# Substitutions in a nanobody directed at a clostridial thioredoxin

The nanobody covers a patch of helices and loops on a thioredoxin from Clostridia. This surface includes a tryptophan and a tyrosine beside the paired cysteines, an acidic loop leading into a helix with exposed nonpolar side chains, and a loop whose backbone is open to hydrogen bonding. All structures and effects described here are computed from models of the interface, not measured.

Target sequence: MIAMNSETFNQHVSAGERDVLVEFWAPWCVYCRRIAPALERVAEQYEGALAIGTVNIDEEPLLAAREQIEVIPTLILYRNGKALGSIVAPESKARIEEFIRQTRGA

Starting nanobody: EVQLQASGGGLVQPGGSLRLSCAASGIVSRIVLQSWYRQAPGKQREVVATINRDGKTKYQDSVEGRFTISRDMAKNTVYLQMNSLKPEDTAVYFCNAFDGASPSTSYWGQGTQVTVSS

In silico complex, binder last:
Amino acid sequence: MIAMNSETFNQHVSAGERDVLVEFWAPWCVYCRRIAPALERVAEQYEGALAIGTVNIDEEPLLAAREQIEVIPTLILYRNGKALGSIVAPESKARIEEFIRQTRGA
Amino acid sequence: EVQLQASGGGLVQPGGSLRLSCAASGIVSRIVLQSWYRQAPGKQREVVATINRDGKTKYQDSVEGRFTISRDMAKNTVYLQMNSLKPEDTAVYFCNAFDGASPSTSYWGQGTQVTVSS
């Protein structure tokens, strides 16, 4: 997984060649920390097929604001610089996988 | 739950100054990230300035050096000092705050109009 700042977000999301899943989180968000192992396993499963990054909104608040983040954790799937869909506070690896499949196949 | 009250907007000439205030009430001890946004007519709402729990600030490029976000913890109030105002700063200004709940949710204040006109 890629810890993103504004530059690496632009590289992978705006200029990137493949779909990108981005989690918006913060260190003070307990739920975000609890879901982190599930997201790590998703990243291993999709290695090579889907880029997966994280944005710490405490360190990147302008980026989070531009992406209209109002709840964390929020995961957004991007294609060609555009958000295809988002999910708020997924509870499990299975919910994240379902979100990815439904959003990429829509 | 958090309630935000923004105030201090008005009409000012180019080059002038205004200070916006955003007073927070409710469960304010959980506020962790606070922001000012603005929305000009026909445009999308955009972030202007942010301040995190540690007091670290960040600014949109177009306002850096002219605007200053600050916080008075005793009054639970965030300010936006706007200097060297330009007509393009004309917008409705909104304050926003994230609480530290889990999942964490943000809250919006009512907008306050700023008009910069010669």
């Amino acid at each position: 997984m890629i810890a993103m700042n504004s530059e690496t977000f632009n590289q992978h999301v705006s200029a990137g060649e493949r779909d990108v899943l981005v989690e918006f989180w913060a260190p003070w968000c307990v739920y975000c920390r609890r879901i982190a192992p599930a997201l790590e396993r998703v990243a291993e499963q999709y290695e090579g097929a889907l880029a997966i990054g994280t944005v710490n909104i405490d360190e990147e608040p302008l980026l989070a604001a531009r992406e209209q983040i109002e709840v964390i954790p929020t995961l957004i799937l991007y294609r060609n610089g555009k958000a295809l869909g988002s999910i708020v506070a997924p509870e499990s690896k299975a919910r994240i996988e379902e979100f990815i499949r439904q959003t990429r196949g829509a | 739950e958090v309630q935000l009250q923004a105030s201090g907007g008005g009409l000012v000439q180019p080059g002038g100054s205004l200070r916006l205030s955003c007073a927070a009430s409710g469960i304010v001890s959980r506020i962790v990230l606070q922001s000012w946004y603005r929305q000009a007519p026909g445009k999308q709402r955009e972030v202007v300035a942010t301040i995190n729990r540690d007091g670290k600030t960040k600014y949109q490029d177009s306002v850096e050096g002219r605007f200053t976000i600050s916080r008075d913890m005793a009054k639970n109030t965030v300010y936006l000092q706007m200097n060297s105002l330009k007509p393009e700063d004309t917008a409705v200004y909104f304050c926003n705050a994230f609480d530290g709940a889990s999942p964490s949710t943000s809250y919006w204040g009512q907008g306050t109009q700023v008009t910069v006109s010669s």

Numbering is sequential along each chain and follows no antibody scheme. At the start, the binder's CDR3 pairs with the backbone of target Glu70 and Ile72, CDR1 lies against target Trp28, Ile57 and Pro61, and CDR2 and the framework cover target Pro61, Leu62 and Ala65. Each mutant is made from, and compared with, the best design so far, called the incumbent.

## 1. S102D

S102D, in CDR3, is predicted to be beneficial, and the mutant becomes the incumbent. Serine hydrogen-bonds to the backbone of target Tyr31. Aspartate keeps that bond, packs against Tyr31 and forms a salt bridge with target Arg34. This charge pairing plausibly drives the gain, although contacts also shift elsewhere: binder Asn52 gains a hydrogen bond to target Asp58, and binder Lys56 loses its salt bridge with target Glu59.

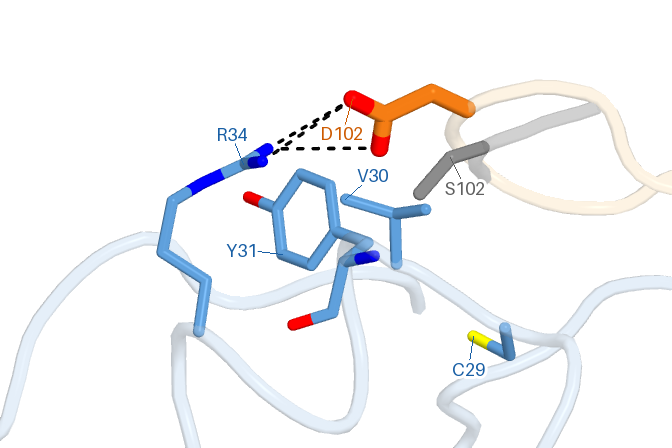
S102D, with the old side chain in gray, the new one in orange, and target Val30, Tyr31 and Arg34 in blue. In every panel, a dashed line is a polar contact in that particular model; some don't hold up in repeat predictions, and the text doesn't count them.

## 2. D102Q

With D102Q, computed binding goes down, so Asp102 stays. Glutamine packs against target Val30 and Tyr31 and hydrogen-bonds to their backbone, but the salt bridge with target Arg34 is gone. The negative charge appears to be worth more than these neutral contacts.

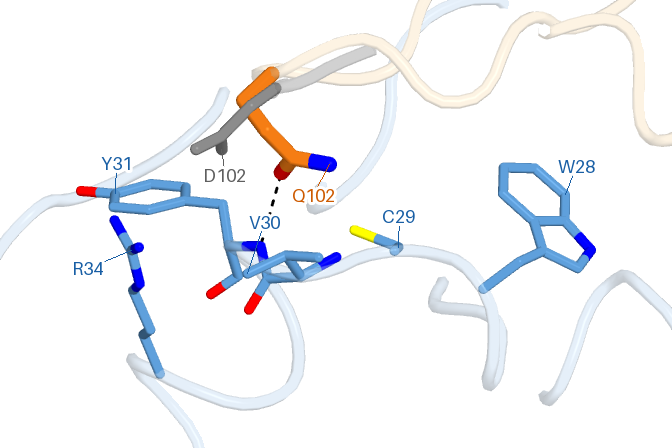
D102Q beside target Val30, Tyr31 and Arg34.

## 3. S106Y

The CDR3 substitution S106Y is predicted to be strongly deleterious. Tyrosine keeps the backbone pairing with target Glu70 and reaches target Ile69, but loses serine's additional hydrogen bond to the Glu70 backbone. Binder Pro103 also leaves target Tyr31 and Ala89, suggesting that the rigid ring displaces the loop.

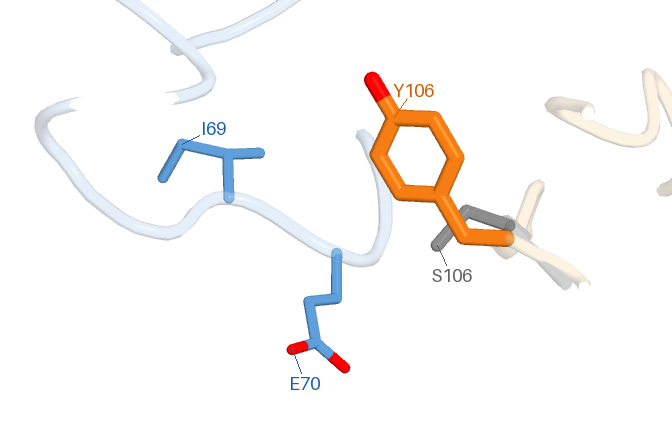
S106Y with target Ile69 and Glu70.

## 4. G100A

Computed binding goes up with G100A, which is carried forward. Glycine at this CDR3 position has no stable contact with the target, and alanine only grazes target Trp28. So little contact hardly explains the gain; alanine may instead help by restricting the loop's flexibility.

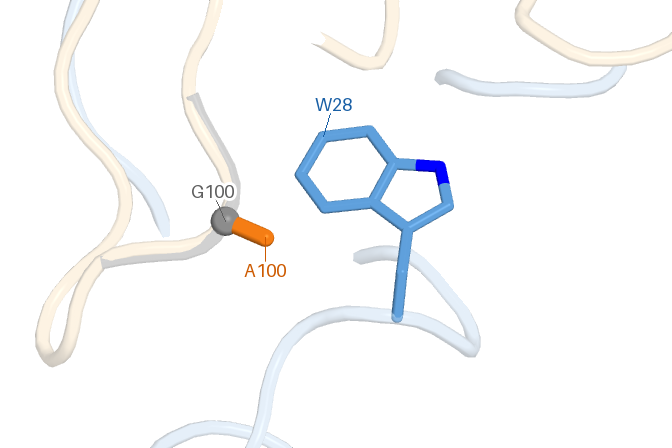
G100A near target Trp28.

## 5. F98W

F98W is predicted to be neutral, and the incumbent keeps Phe98. This CDR3 residue sits among target Trp28, Ile57, Ile69, Glu70 and Val71. Tryptophan also reaches target Ile72, while binder Ser106 loses some contact with target Glu70, so the changes may cancel.

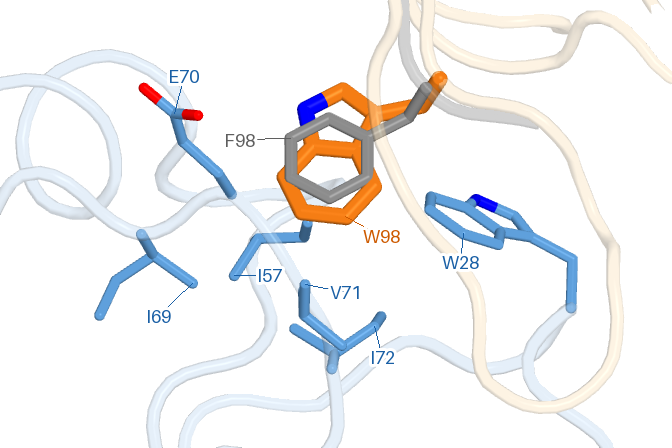
F98W among target Trp28, Ile57 and Ile69 to Ile72.

## 6. V32R

V32R, in CDR1, is predicted to be helpful and joins the incumbent. Valine and arginine both lie against target Trp28, but arginine's flat, charged end may suit the indole ring better, as in a cation–π interaction. Elsewhere, binder Phe98 gains contact with target Ile72, and binder Ser104 loses contact with Trp28.

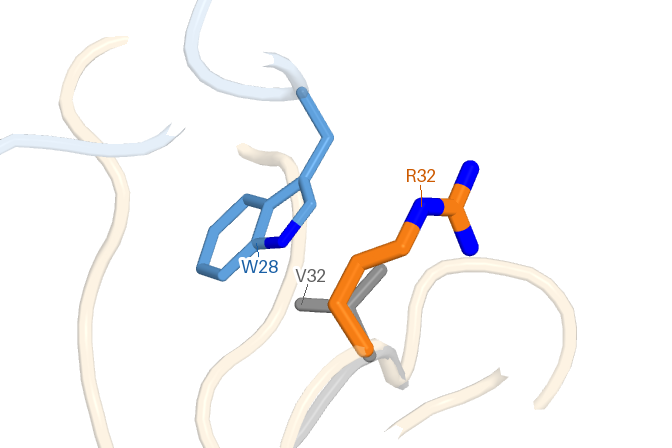
V32R beside target Trp28.

## 7. T50R

Computed binding falls sharply with T50R, in CDR2. Arginine retains threonine's packing against target Pro61 and adds a hydrogen bond to its backbone. However, binder Asn52 loses both its hydrogen bond and its packing with target Asp58. The long side chain probably disturbs the fit of CDR2.

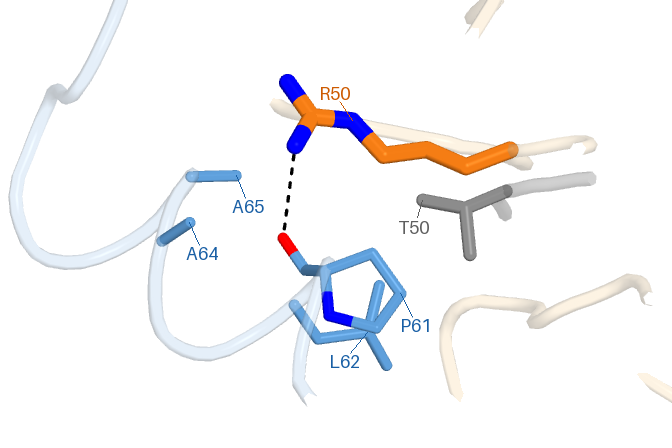
T50R with target Pro61, Leu62 and Ala65.

## 8. S104A

S104A is predicted to be harmless but brings no advantage, so Ser104 remains. Alanine preserves this CDR3 position's packing and backbone pairing with target Ile72 and adds contact with target Trp28. The serine hydroxyl seems dispensable, as the hydrogen bond uses only main-chain atoms.

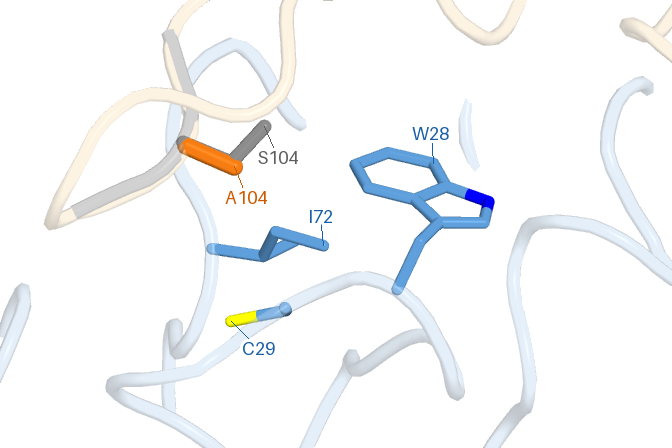
S104A with target Trp28, Cys29 and Ile72.

## 9. T105V

T105V leaves computed binding about level and is not adopted. Threonine, in CDR3, only brushes target Glu70 and Val71, whereas the similarly shaped valine packs against Val71. That added nonpolar contact apparently counts for little.

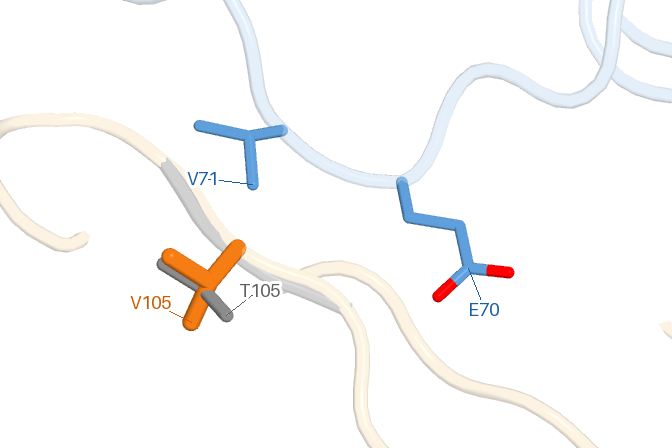
T105V near target Glu70 and Val71.

## 10. S106R

The prediction for S106R is neutral, and serine is retained. Arginine keeps the packing and backbone pairing with target Glu70, and trades serine's additional hydrogen bond for one to the backbone of target Ile69. Set against the tyrosine mutant, this suggests that a large side chain fits if it is flexible and can replace that bond.

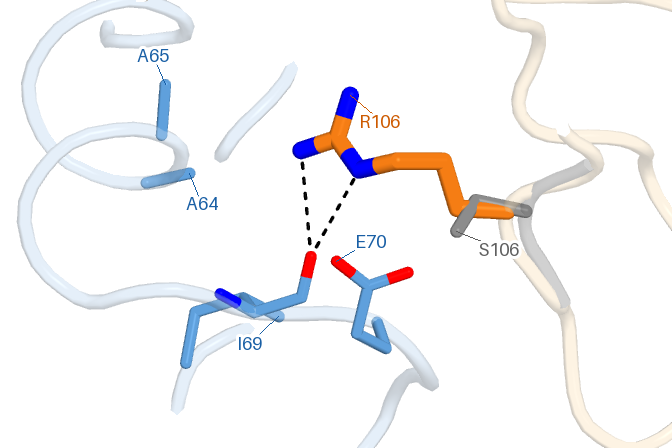
S106R with target Ala65, Ile69 and Glu70.

## 11. S104F

S104F is predicted to be very harmful. The packing and backbone pairing with target Ile72 disappear, and phenylalanine rests against target Tyr31 instead. Binder Pro103 also loses target Val71 and Ala89. Since serine and alanine both fit, the ring is probably too large to let the two backbones meet.

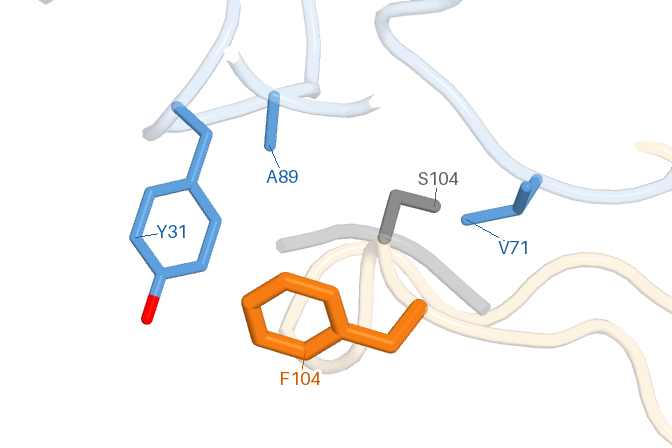
S104F with target Tyr31, Val71 and Ala89, the old binder laid onto the new pose.

## 12. R32I

With R32I, computed binding goes down steeply. Isoleucine still touches target Trp28, as arginine does, so the contacts alone do not explain the loss. Both valine and isoleucine fare worse than arginine, which points to its charge or reach as the useful feature.

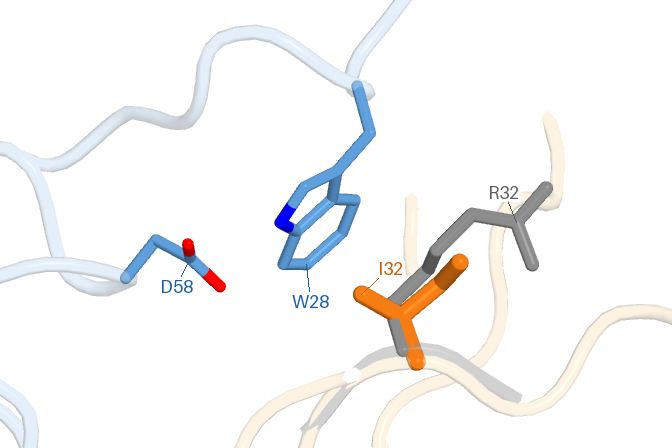
R32I with target Trp28 and Asp58.

## 13. D99I

D99I, in CDR3, is predicted to be neutral and is left behind. Aspartate and isoleucine each make only marginal contact with target Trp28. Tolerance of so different a side chain suggests that this position contributes little to the interface.

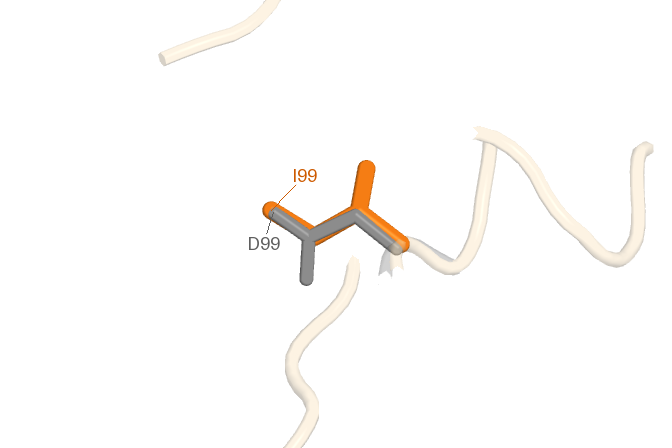
D99I, with no target residue close enough to be drawn.

## 14. N52L

The CDR2 substitution N52L is predicted to be deleterious. Leucine still packs against target Asp58 but cannot supply asparagine's hydrogen bond, and a nonpolar group is likely a poor neighbor for a carboxylate. The salt bridge from binder Lys56 to target Glu59, present again in the incumbent, is also lost.

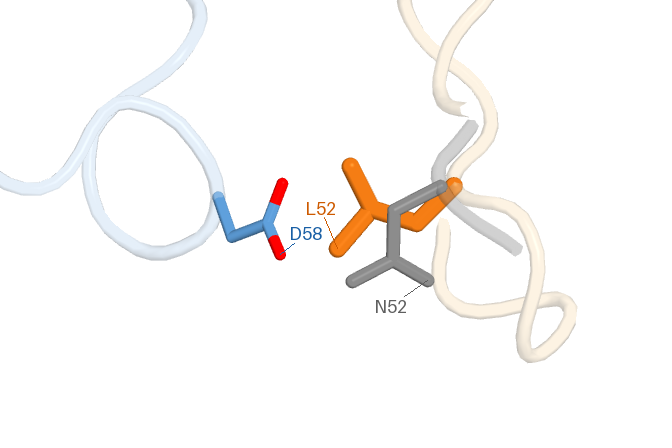
N52L beside target Asp58.

## 15. K56N

Computed binding is essentially unchanged by K56N, and the incumbent stands. Lysine's salt bridge from CDR2 to target Glu59 disappears, and asparagine makes no lasting contact in its place. This ion pair seems to add little, as is common for those exposed to solvent.

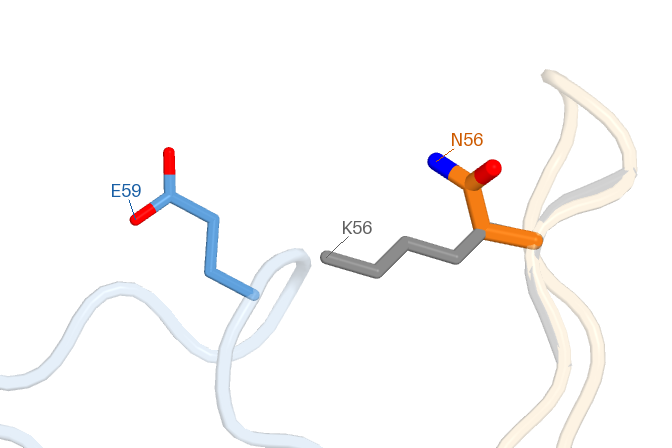
K56N near target Glu59.

## 16. S106D

S106D is predicted to be severely harmful. The mutant cannot be placed reliably on the target, so its contacts are unknown. Repulsion from target Glu70, which serine touches, is a plausible cause and would fit the tolerance of arginine here.

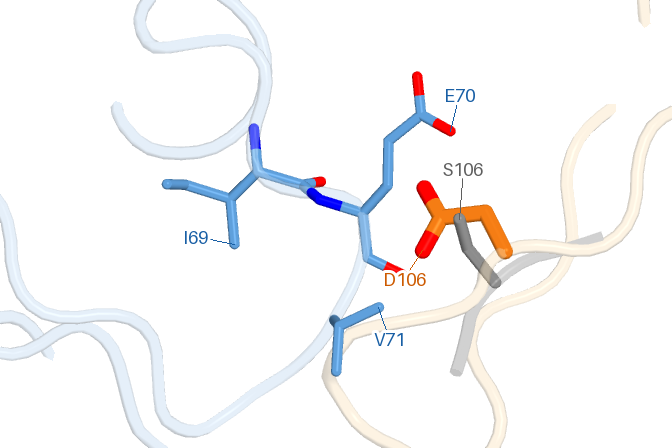
S106D with target Ile69, Glu70 and Val71, the mutant laid onto the earlier design's pose.

## 17. T50I

T50I lowers computed binding. Isoleucine extends threonine's contact with target Pro61 to target Leu62, but binder Leu33 loses Pro61 and binder Asn52 no longer packs against target Asp58. As with arginine, a larger residue here seems to gain contacts at its neighbors' expense.

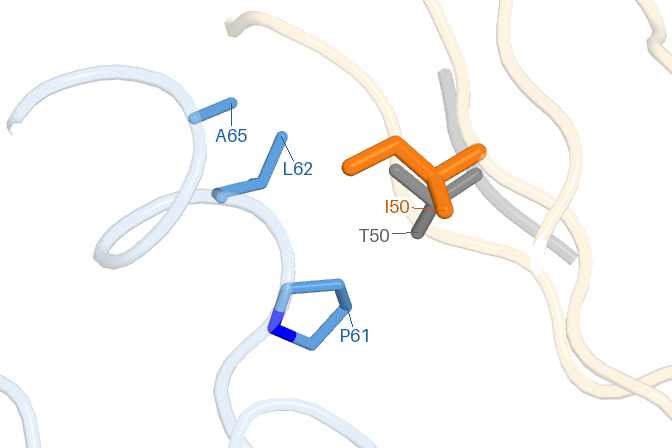
T50I with target Pro61, Leu62 and Ala65.

## 18. L33F

L33F, in CDR1, is predicted to be harmful, and leucine stays. Both side chains lie against target Ile57 and Pro61, so the contacts offer no clear explanation. The flat ring may match this surface less well than the branched leucine.

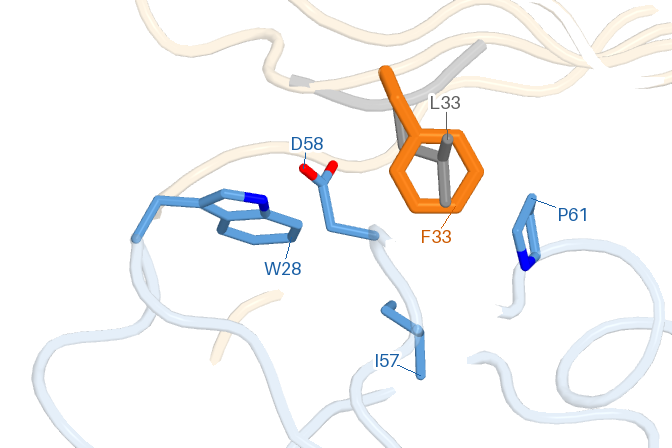
L33F among target Trp28, Ile57, Asp58 and Pro61.

## What this target wants from a binder

The best design carries V32R, G100A and S102D. It is predicted to bind far better than the starting nanobody, and its interface is modelled with confidence.

Final nanobody: EVQLQASGGGLVQPGGSLRLSCAASGIVSRIRLQSWYRQAPGKQREVVATINRDGKTKYQDSVEGRFTISRDMAKNTVYLQMNSLKPEDTAVYFCNAFDAADPSTSYWGQGTQVTVSS

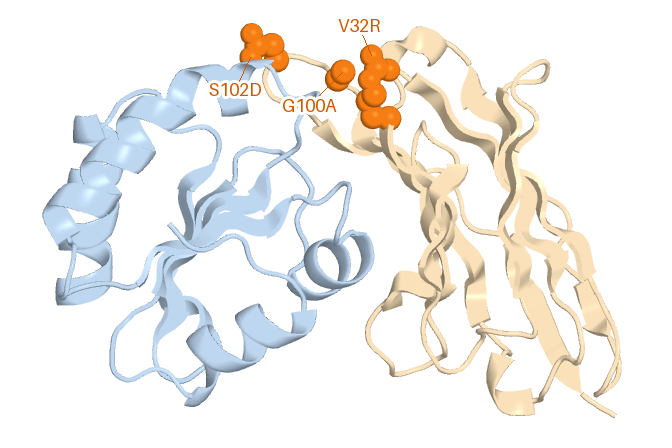
The final complex, with the target in pale blue, the binder in pale orange and the side chains from V32R, G100A and S102D as orange spheres.

The predictions favor a CDR3 that pairs its backbone with target Glu70 and Ile72. Binder position 104 is best kept small, as serine or alanine, and 106 accepts serine or arginine. Either phenylalanine or tryptophan at 98 covers the largely nonpolar patch around target Trp28, Ile57 and Val71. Aspartate is preferred at 102, opposite target Arg34, and alanine is preferred to glycine at 100.

In the binder's other loops, the models favor arginine at 32 against target Trp28, leucine at 33 and a compact threonine at 50 against target Pro61, and asparagine at 52 as a hydrogen-bond partner for target Asp58. Binder positions 56, 99 and 105 each tolerate the one replacement tried.

The predictions argue against aromatic rings at binder positions 33, 104 and 106, a negative charge at 106, added bulk at 50, and aliphatic side chains at 32 or 52. They also give little reward to a new contact that comes at the cost of backbone pairing or a neighbor's packing.